A nanobody against a BrnT family toxin: reading the interface one edit at a time

The residue to watch on this target is a tryptophan on a helix, with an acid right beside it. A large, greasy side chain like that gives a binder something to hold. Close by, a strand offers a second tryptophan, and another helix carries a cluster of basic residues. The target is a BrnT family toxin from Sphaerochaeta, the toxin half of a bacterial toxin-antitoxin pair.

Target sequence: MYTWDPEKSKKNKKKHGFSFEDIADVFDDPNLLDWADWEHSTLEETRYQCIGRHGIYLVIMIAYTDRNGVIRIISAREASPREKKAYYEYEEKRR

The binder is a nanobody, numbered straight along the chain rather than by an antibody scheme.

Starting design: QVQLQESGGGLVQAGGSLRLSCAASGSIFYPHEMGWYRQAPGKQRELVAVINFLEPYYADSVKGRFTISRDNAKNTVYLQMDSLRPEDTAVYYCNAYRRFRNAADYWGQGTQVTVSS

Modelled complex:
């Protein structure tokens, strides 16, 4: 189950070309890589980051929180070259 | 049969250096955030360093002295420990952790590091 701020999703579409709704399927990627964002988490809320595919050609980095199994999307962008490299290396090992 | 295997511990003089290694199976190594924790007698286990696929993170007590790195070809994580102090004496544990989807938490058996004055 996914939630987000509708205004942030609209801003994301203007800035990056996709809304949070457009890329929520990234969380269904069987090759998803995810980790805790140790620098930006607080005692009240742990933040996470992940990288995964949207469709065939896009690799997306998503910042999110998890509240009792409900994922709240904070931001999403195309993965950087370094992030894509990490994702592709994992994907290759799974073949 | 061991999914995480530490090595490199031992006895060293204060100011010296050690390099710990943690070998993992490929299925554990890649989808997991890898890290080192330590536990001194009578104390709680504490984070030393973690490395994801992008950036390392260090406890304040070891910044500038310890370096975590990973060798993806060997499925191995290293902890280079320089300028060792007696208070670094502890059992050091390798950890592999994945939070999303099937959260999993793997620990090695630990390797003893003893720093003498």
């Amino acid at each position: 189950m996914y939630t987000w701020d509708p205004e942030k999703s609209k801003k994301n579409k203007k800035k990056h070309g996709f809304s949070f709704e457009d890329i929520a399927d990234v969380f269904d990627d069987p090759n998803l890589l995810d980790w805790a964002d140790w620098e930006h988490s607080t005692l009240e809320e742990t933040r996470y980051q992940c990288i995964g595919r949207h469709g065939i050609y896009l690799v997306i980095m998503i910042a999110y929180t998890d509240r009792n199994g409900v994922i709240r999307i904070i931001s999403a962008r195309e993965a950087s070259p370094r992030e894509k490299k990490a994702y592709y290396e994992y994907e290759e090992k799974r073949r | 049969q061991v999914q995480l295997q530490e090595s490199g511990g031992g006895l060293v003089q204060a100011g010296g250096s050690l390099r710990l290694s943690c070998a993992a199976s490929g299925s554990i190594f890649y989808p997991h955030e890898m890290g080192w924790y330590r536990q001194a007698p009578g104390k709680q286990r504490e984070l030393v360093a973690v490395i994801n696929f992008l950036e390392p993170y260090y406890a304040d007590s070891v910044k500038g002295r310890f370096t975590i790195s990973r060798d993806n070809a060997k499925n191995t994580v290293y902890l280079q420990m320089d300028s060792l102090r007696p208070e670094d004496t502890a059992v050091y544990y390798c950890n592999a952790y994945r939070r999303f989807r099937n959260a999993a938490d793997y620990w090695g058996q630990g390797t003893q590091v003893t720093v003498s004055s």

Everything said here about structure and binding is computed; none of it has been measured.

That first tryptophan is W38 of the target. In the starting design, the binder's E33, L47, V50 and Y57 surround it. The second is the target's W35, touched by N52 and L54 from CDR2. CDR3 runs along the strand, where F100 reaches target residues F27, L32, D34 and I71, and its backbone hydrogen-bonds to D34. Each design below changes the best design so far, and we keep the change only if the prediction improves.

The first design makes three edits: Y30H in CDR1, with F53G and Y57A in CDR2. Predicted affinity decreases sharply, and the best design so far stays the starting one. Before the edits, Y30 touches the target's Y90 and K93, F53 covers L33, and Y57 sits against W38 and E39. Afterward the model finds no pose it trusts, so there are no new contacts to read. Two aromatic side chains shrink to almost nothing, and lost greasy surface is the likely reason, though the three edits can't be separated.

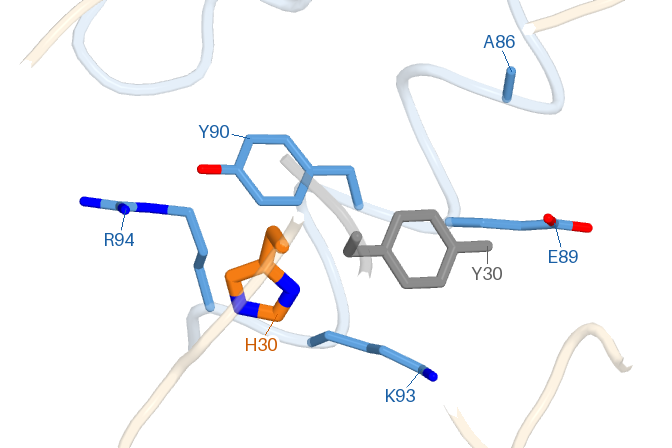
Close-up of Y30H, with the variant laid onto the earlier design's pose, near target residues A86, E89, Y90, K93 and R94; old side chain gray, new one orange, target blue. These views use one predicted model apiece and draw its polar contacts as dashes; the text counts only contacts that most of the models share.

The next design carries one edit, R99F in CDR3. Predicted affinity is essentially unchanged, so the edit is not kept. R99 hydrogen-bonds to the target's Y48 and lies against it. F99 gives up that side-chain hydrogen bond, but touches W35 and A36 as well as Y48, and its backbone bonds to D34. Perhaps the greasy contact gained simply pays for the polar one lost.

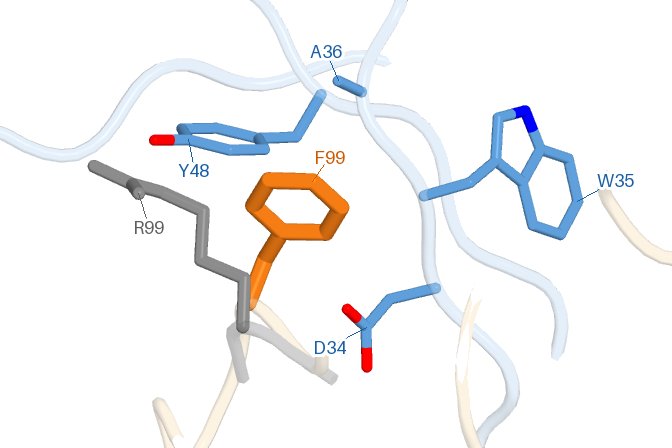
Close-up of R99F near target residues D34, W35, A36 and Y48.

Now E55S, in CDR2. Predicted affinity again holds about level, and the best design so far is still the starting one. E55 forms a salt bridge with the target's R82, while the shorter, uncharged S55 hardly reaches it. Losing a salt bridge at no visible cost suggests that this one adds little overall, perhaps because both charges give up water to form it.

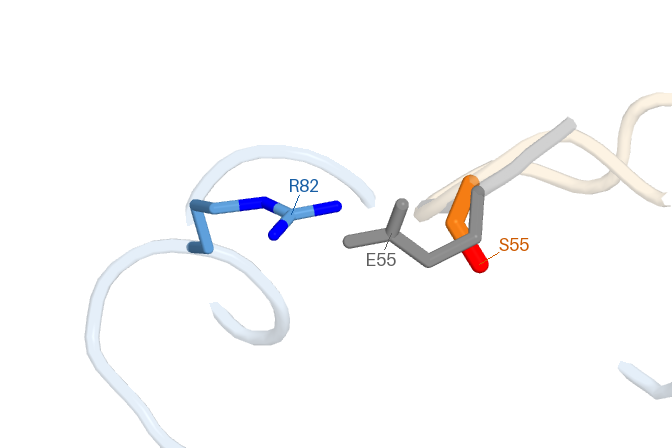
Close-up of E55S near target residue R82.

Back to position 99, this time with R99P. Predicted affinity increases, and P99 is carried forward. The hydrogen bond to the target's Y48 goes, but proline rests against D34, W35 and Y48. Nearby, the binder's R101 also gains contact with L32 and a backbone hydrogen bond to D34. F99 touched much of the same surface without a gain, so grease alone doesn't explain this; proline's compact, rigid shape may suit the loop better.

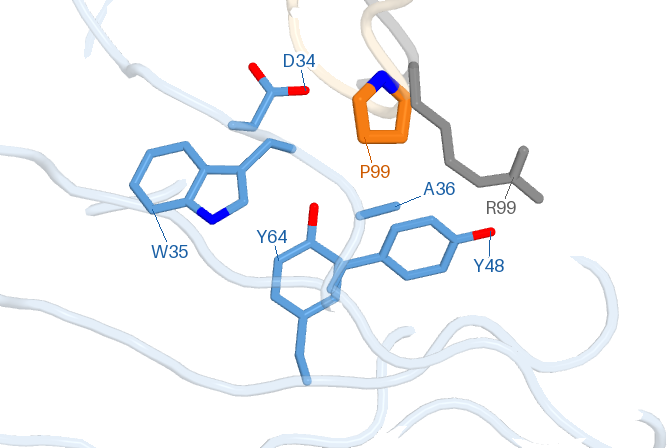
Close-up of R99P near target residues D34, W35, A36, Y48 and Y64.

The following design combines Y57K in CDR2 with P99V and F100V in CDR3. Predicted affinity decreases sharply, and the best design so far keeps Y57, P99 and F100. On the target, Y57 covers W38 and E39, P99 covers D34, W35 and Y48, and F100 fills the pocket of F27, L32, D34 and I71. With all three changed, the model offers no trustworthy pose. Two aromatic side chains are lost at once, which probably hurts, but the blame can't be divided among the edits.

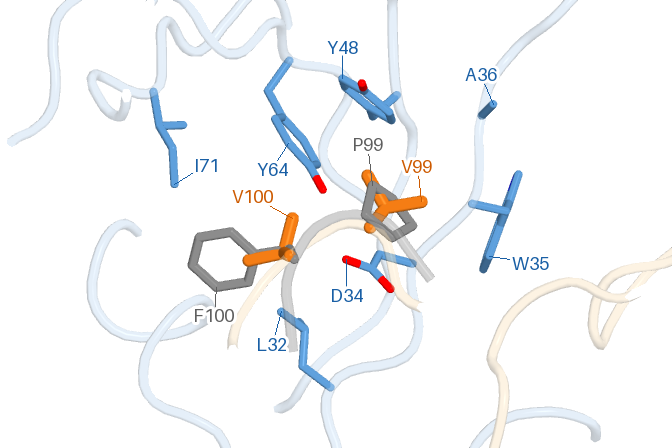
Close-up of F100V and P99V near target residues L32, D34, W35, A36, Y48, Y64 and I71.

Next come Y30R and P31D in CDR1, together with L54I in CDR2. Predicted affinity increases greatly, and all three edits are carried forward. R30 still touches the target's K93, but no longer Y90, and it brings a like charge close to R94. D31 trades P31's contact with Y90 for a hydrogen bond to it. I54 keeps W35, E83 and the backbone bond to R82, though it loses side-chain contact with R82. Elsewhere Y97 now reaches A36 and W38, and R98 bonds to Y90, while E33 no longer lies against W38. An acid at 31 should suit this basic stretch of the target, but no design tests that edit alone.

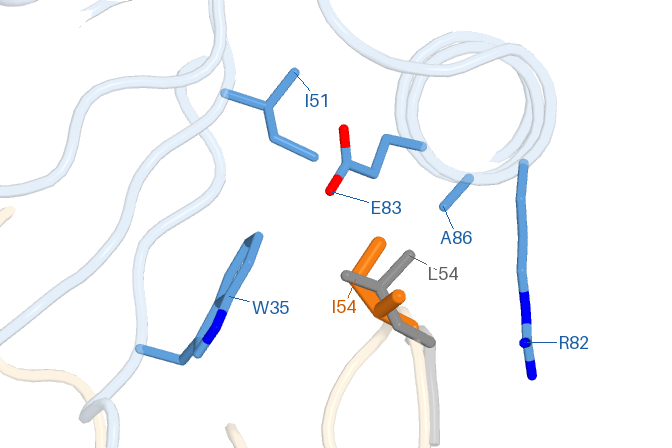
Close-up of L54I near target residues W35, I51, R82, E83 and A86.

Another triple follows: Y57F in CDR2, with R98K and F100H in CDR3. Predicted affinity decreases sharply, and none of the three is kept. F57 holds the same contacts with W38 and E39 as Y57 did. K98 keeps the salt bridge with the target's D34 but loses the hydrogen bonds to Y90 and to the backbone of L32. H100 leaves the greasy pocket for Y48, Y64 and D66, and Y97 comes away from A36 and W38. Swapping a greasy ring for a more polar one in that pocket is a plausible cause, but the edits came together.

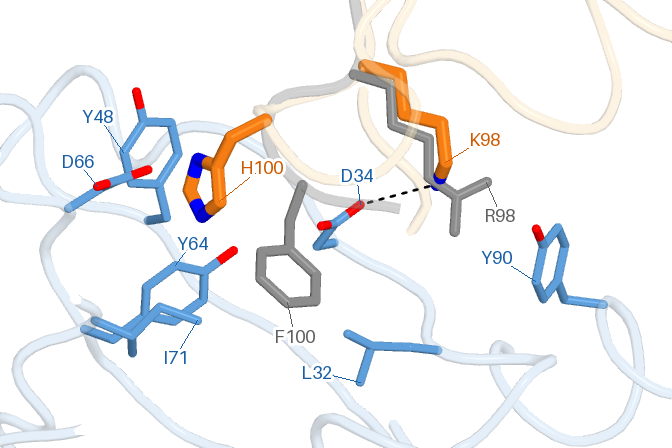
Close-up of F100H and R98K near target residues L32, D34, Y48, Y64, D66, I71 and Y90.

A single edit comes next, F53D in CDR2. Predicted affinity decreases sharply, and F53 stays. F53 lies against the target's L33 and W35; D53 has only faint contact with L33, A86 and Y90. D31 swaps its hydrogen bond with Y90 for a salt bridge with R94, yet the prediction still falls. The likely reason is that a small, charged side chain can't replace an aromatic one against leucine and tryptophan.

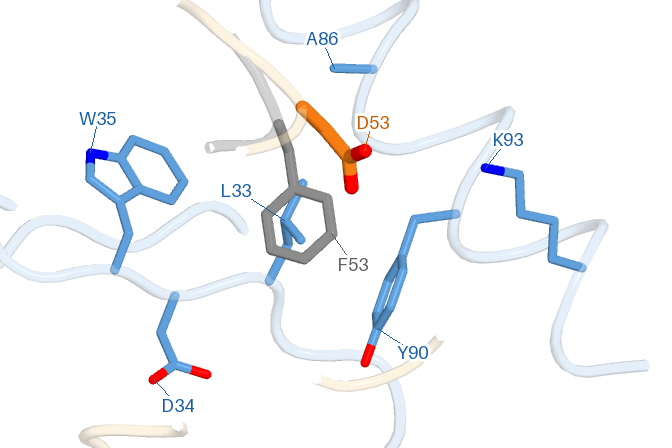
Close-up of F53D near target residues L33, D34, W35, A86, Y90 and K93.

The next design has R30S in CDR1, with V50M and F53W in CDR2. Predicted affinity increases, and all three edits join the best design so far. S30 only grazes the target's Y90, but the like charge near R94 is gone. M50 keeps V50's contact with W38, and W53 keeps F53's contacts with L33 and W35. E33 regains its contact with W38 and bonds to the backbone of A36, while R98 bonds to the backbone of D34. Y97 lets go of A36. Removing the repulsion and adding greasy surface may both help, but their shares are unknown.

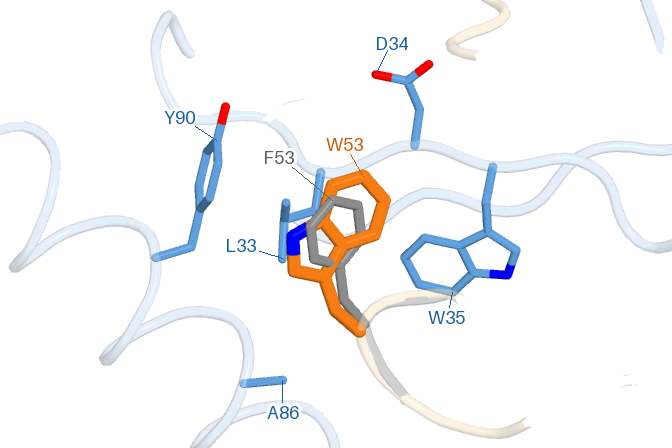
Close-up of F53W near target residues L33, D34, W35, A86 and Y90.

On to CDR3, with Y97E. Predicted affinity decreases sharply, and Y97 is retained. Both the old and the new side chain touch the target's W38, so the contact survives in name. E33, however, loses its own contact with W38, and R101 exchanges some of its hydrogen bonds for others. A charged side chain is probably a poor replacement for an aromatic one against tryptophan.

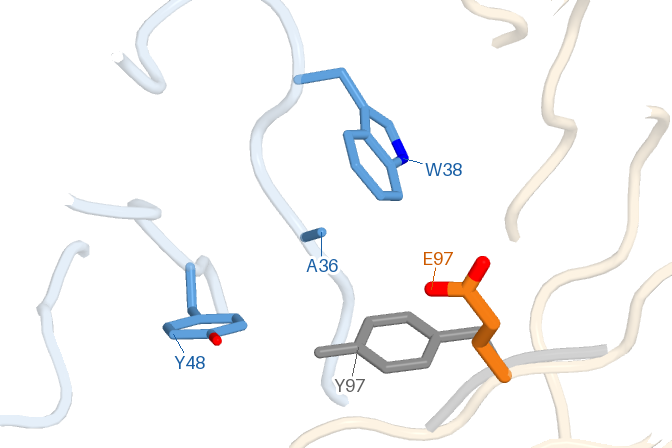
Close-up of Y97E near target residues A36, W38 and Y48.

This design groups E33Q in CDR1, I54L in CDR2 and R101V in CDR3. Predicted affinity decreases, and the best design so far is unchanged. Q33 keeps the hydrogen bond to the backbone of the target's A36 but loses W38 altogether. L54 still touches W35 and E83, and its backbone bonds to R82. V101 gains contact with L32, but gives up the side-chain hydrogen bonds to the backbone of F27 and D29. Lost polar contacts at 33 and 101 may explain the drop, though nothing here isolates either one.

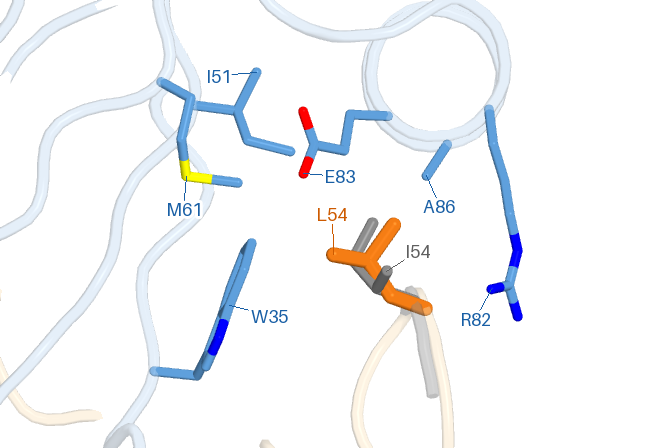
Close-up of I54L near target residues W35, I51, M61, R82, E83 and A86.

Position 100 now gets a test of its own, F100G. Predicted affinity decreases, and F100 is kept. The phenylalanine fills a pocket formed by the target's F27, L32, D34 and I71, and its backbone bonds to D34. G100 has only slight contact with D34, and R101 loses its backbone bond there too. With no side chain, glycine leaves that greasy pocket empty, which probably accounts for the loss.

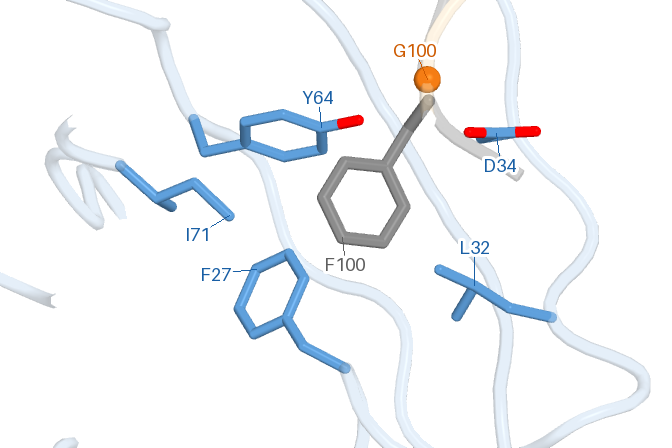
Close-up of F100G near target residues F27, L32, D34, Y64 and I71.

Next is E33F, in CDR1. Predicted affinity decreases sharply, so E33 remains. This glutamate lies against the target's W35 and W38, and hydrogen-bonds to W38 and to the backbone of A36. With F33 the model settles on no reliable pose, so the new contacts are unknown. Phenylalanine could offer grease to the tryptophans, but its side chain can't make those hydrogen bonds, and that may be what matters.

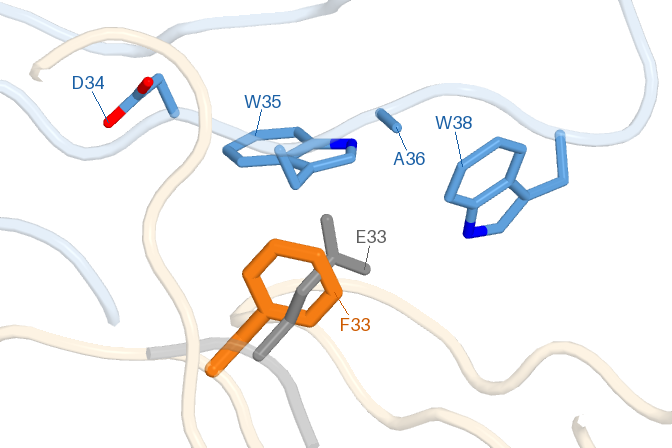
Close-up of E33F near target residues D34, W35, A36 and W38.

We return to position 97 with Y97R. Predicted affinity decreases sharply, and the tyrosine stays. R97 still touches the target's W38, but E33 loses its contact there, and R98 no longer lies against D34 or hydrogen-bonds to that residue's backbone. Glutamate and arginine carry opposite charges and both do badly here, so charge of either sign seems unwelcome.

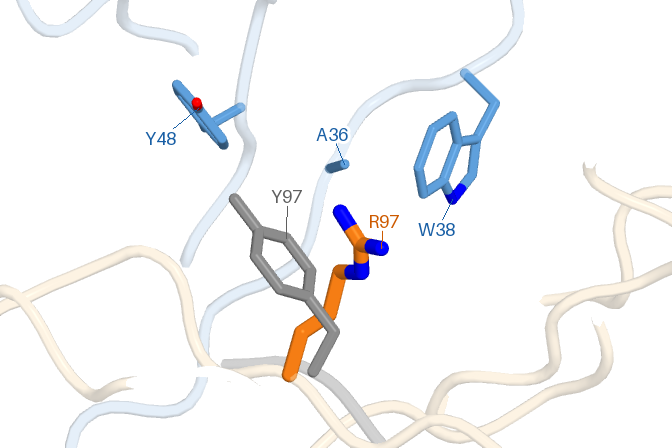
Close-up of Y97R near target residues A36, W38 and Y48.

The same position again, now Y97W. Predicted affinity decreases, and Y97 still holds its place. W97 touches more of the target than tyrosine does, adding A36 and Y48 to W38. But E33 loses contact with W38, and F100 loses contact with F27. The bulkier ring may crowd its neighbors, so the extra contact doesn't pay.

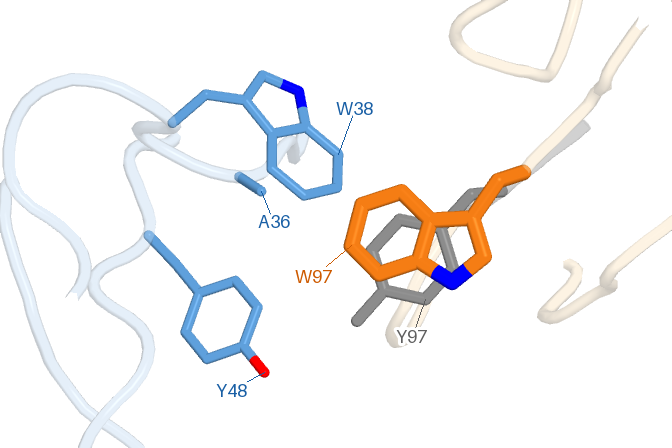
Close-up of Y97W near target residues A36, W38 and Y48.

Then I54T, in CDR2. Predicted affinity decreases sharply, and I54 stays. T54 keeps contact with the target's W35 and its backbone bonds to R82, but it loses E83. R98 also drops its hydrogen bonds to Y90 and to the backbone of D34. Threonine is close to isoleucine in shape but smaller and more polar, so lost greasy surface is the likely cause.

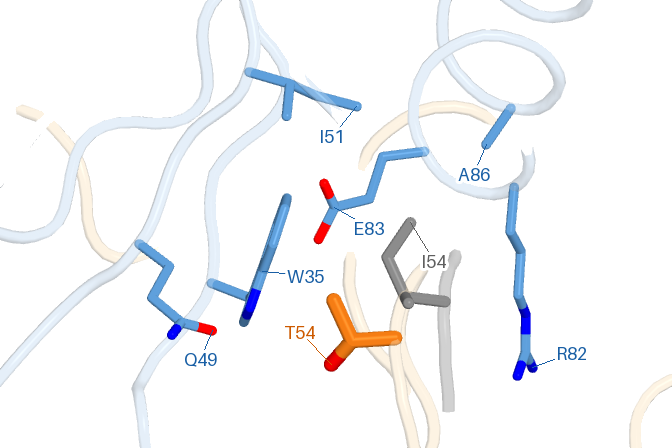
Close-up of I54T near target residues W35, Q49, I51, R82, E83 and A86.

That leaves the design with R30S, V50M and F53W as the overall best. Against the start it carries Y30S, P31D, V50M, F53W, L54I and R99P. Its predicted affinity is far higher than the starting design's, and its interface is modelled with confidence.

Final design: QVQLQESGGGLVQAGGSLRLSCAASGSIFSDHEMGWYRQAPGKQRELVAMINWIEPYYADSVKGRFTISRDNAKNTVYLQMDSLRPEDTAVYYCNAYRPFRNAADYWGQGTQVTVSS

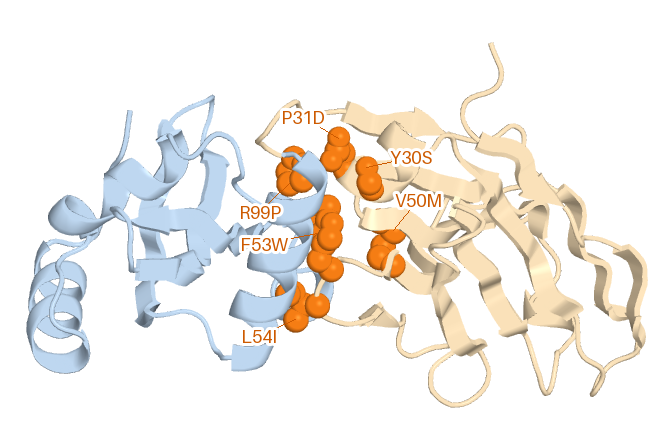
The whole final complex, target pale blue and binder pale orange, with the side chains that differ from the start shown as orange spheres.

So what does this target want from a binder? Around W38, the predictions favor E33 for its hydrogen bonds and Y97 for an uncharged ring of moderate size. At 97, either charge carries a large predicted cost, and a larger ring costs something too. Y57 also touches W38, but every change there came with others, so its own weight is unknown.

Against L33 and W35, the predictions favor a broad aromatic at 53 and a greasy side chain at 54. Aspartate at 53 and threonine at 54 each do badly as single edits. Tryptophan over phenylalanine at 53, and isoleucine over leucine at 54, are weaker lessons, because those swaps were only tried in company.

Along the strand, the predictions favor keeping F100 large and greasy to fill its pocket, and proline is the best choice tried at 99. R98 and R101 supply hydrogen bonds to the target's backbone, and R98 adds a salt bridge with D34. Keeping both looks sensible, though neither was tested alone.

Near the basic residues K93 and R94, it seems wise to avoid adding positive charge. An acid at 31 and a small, neutral residue at 30 fit that picture, but both arrived in groups, and so did the arginine once carried at 30. And not every salt bridge earns its place: the one from E55 to R82 can go with little predicted effect. What the predictions favor, overall, is greasy side chains against the greasy surface, with polar ones kept where they have a definite partner.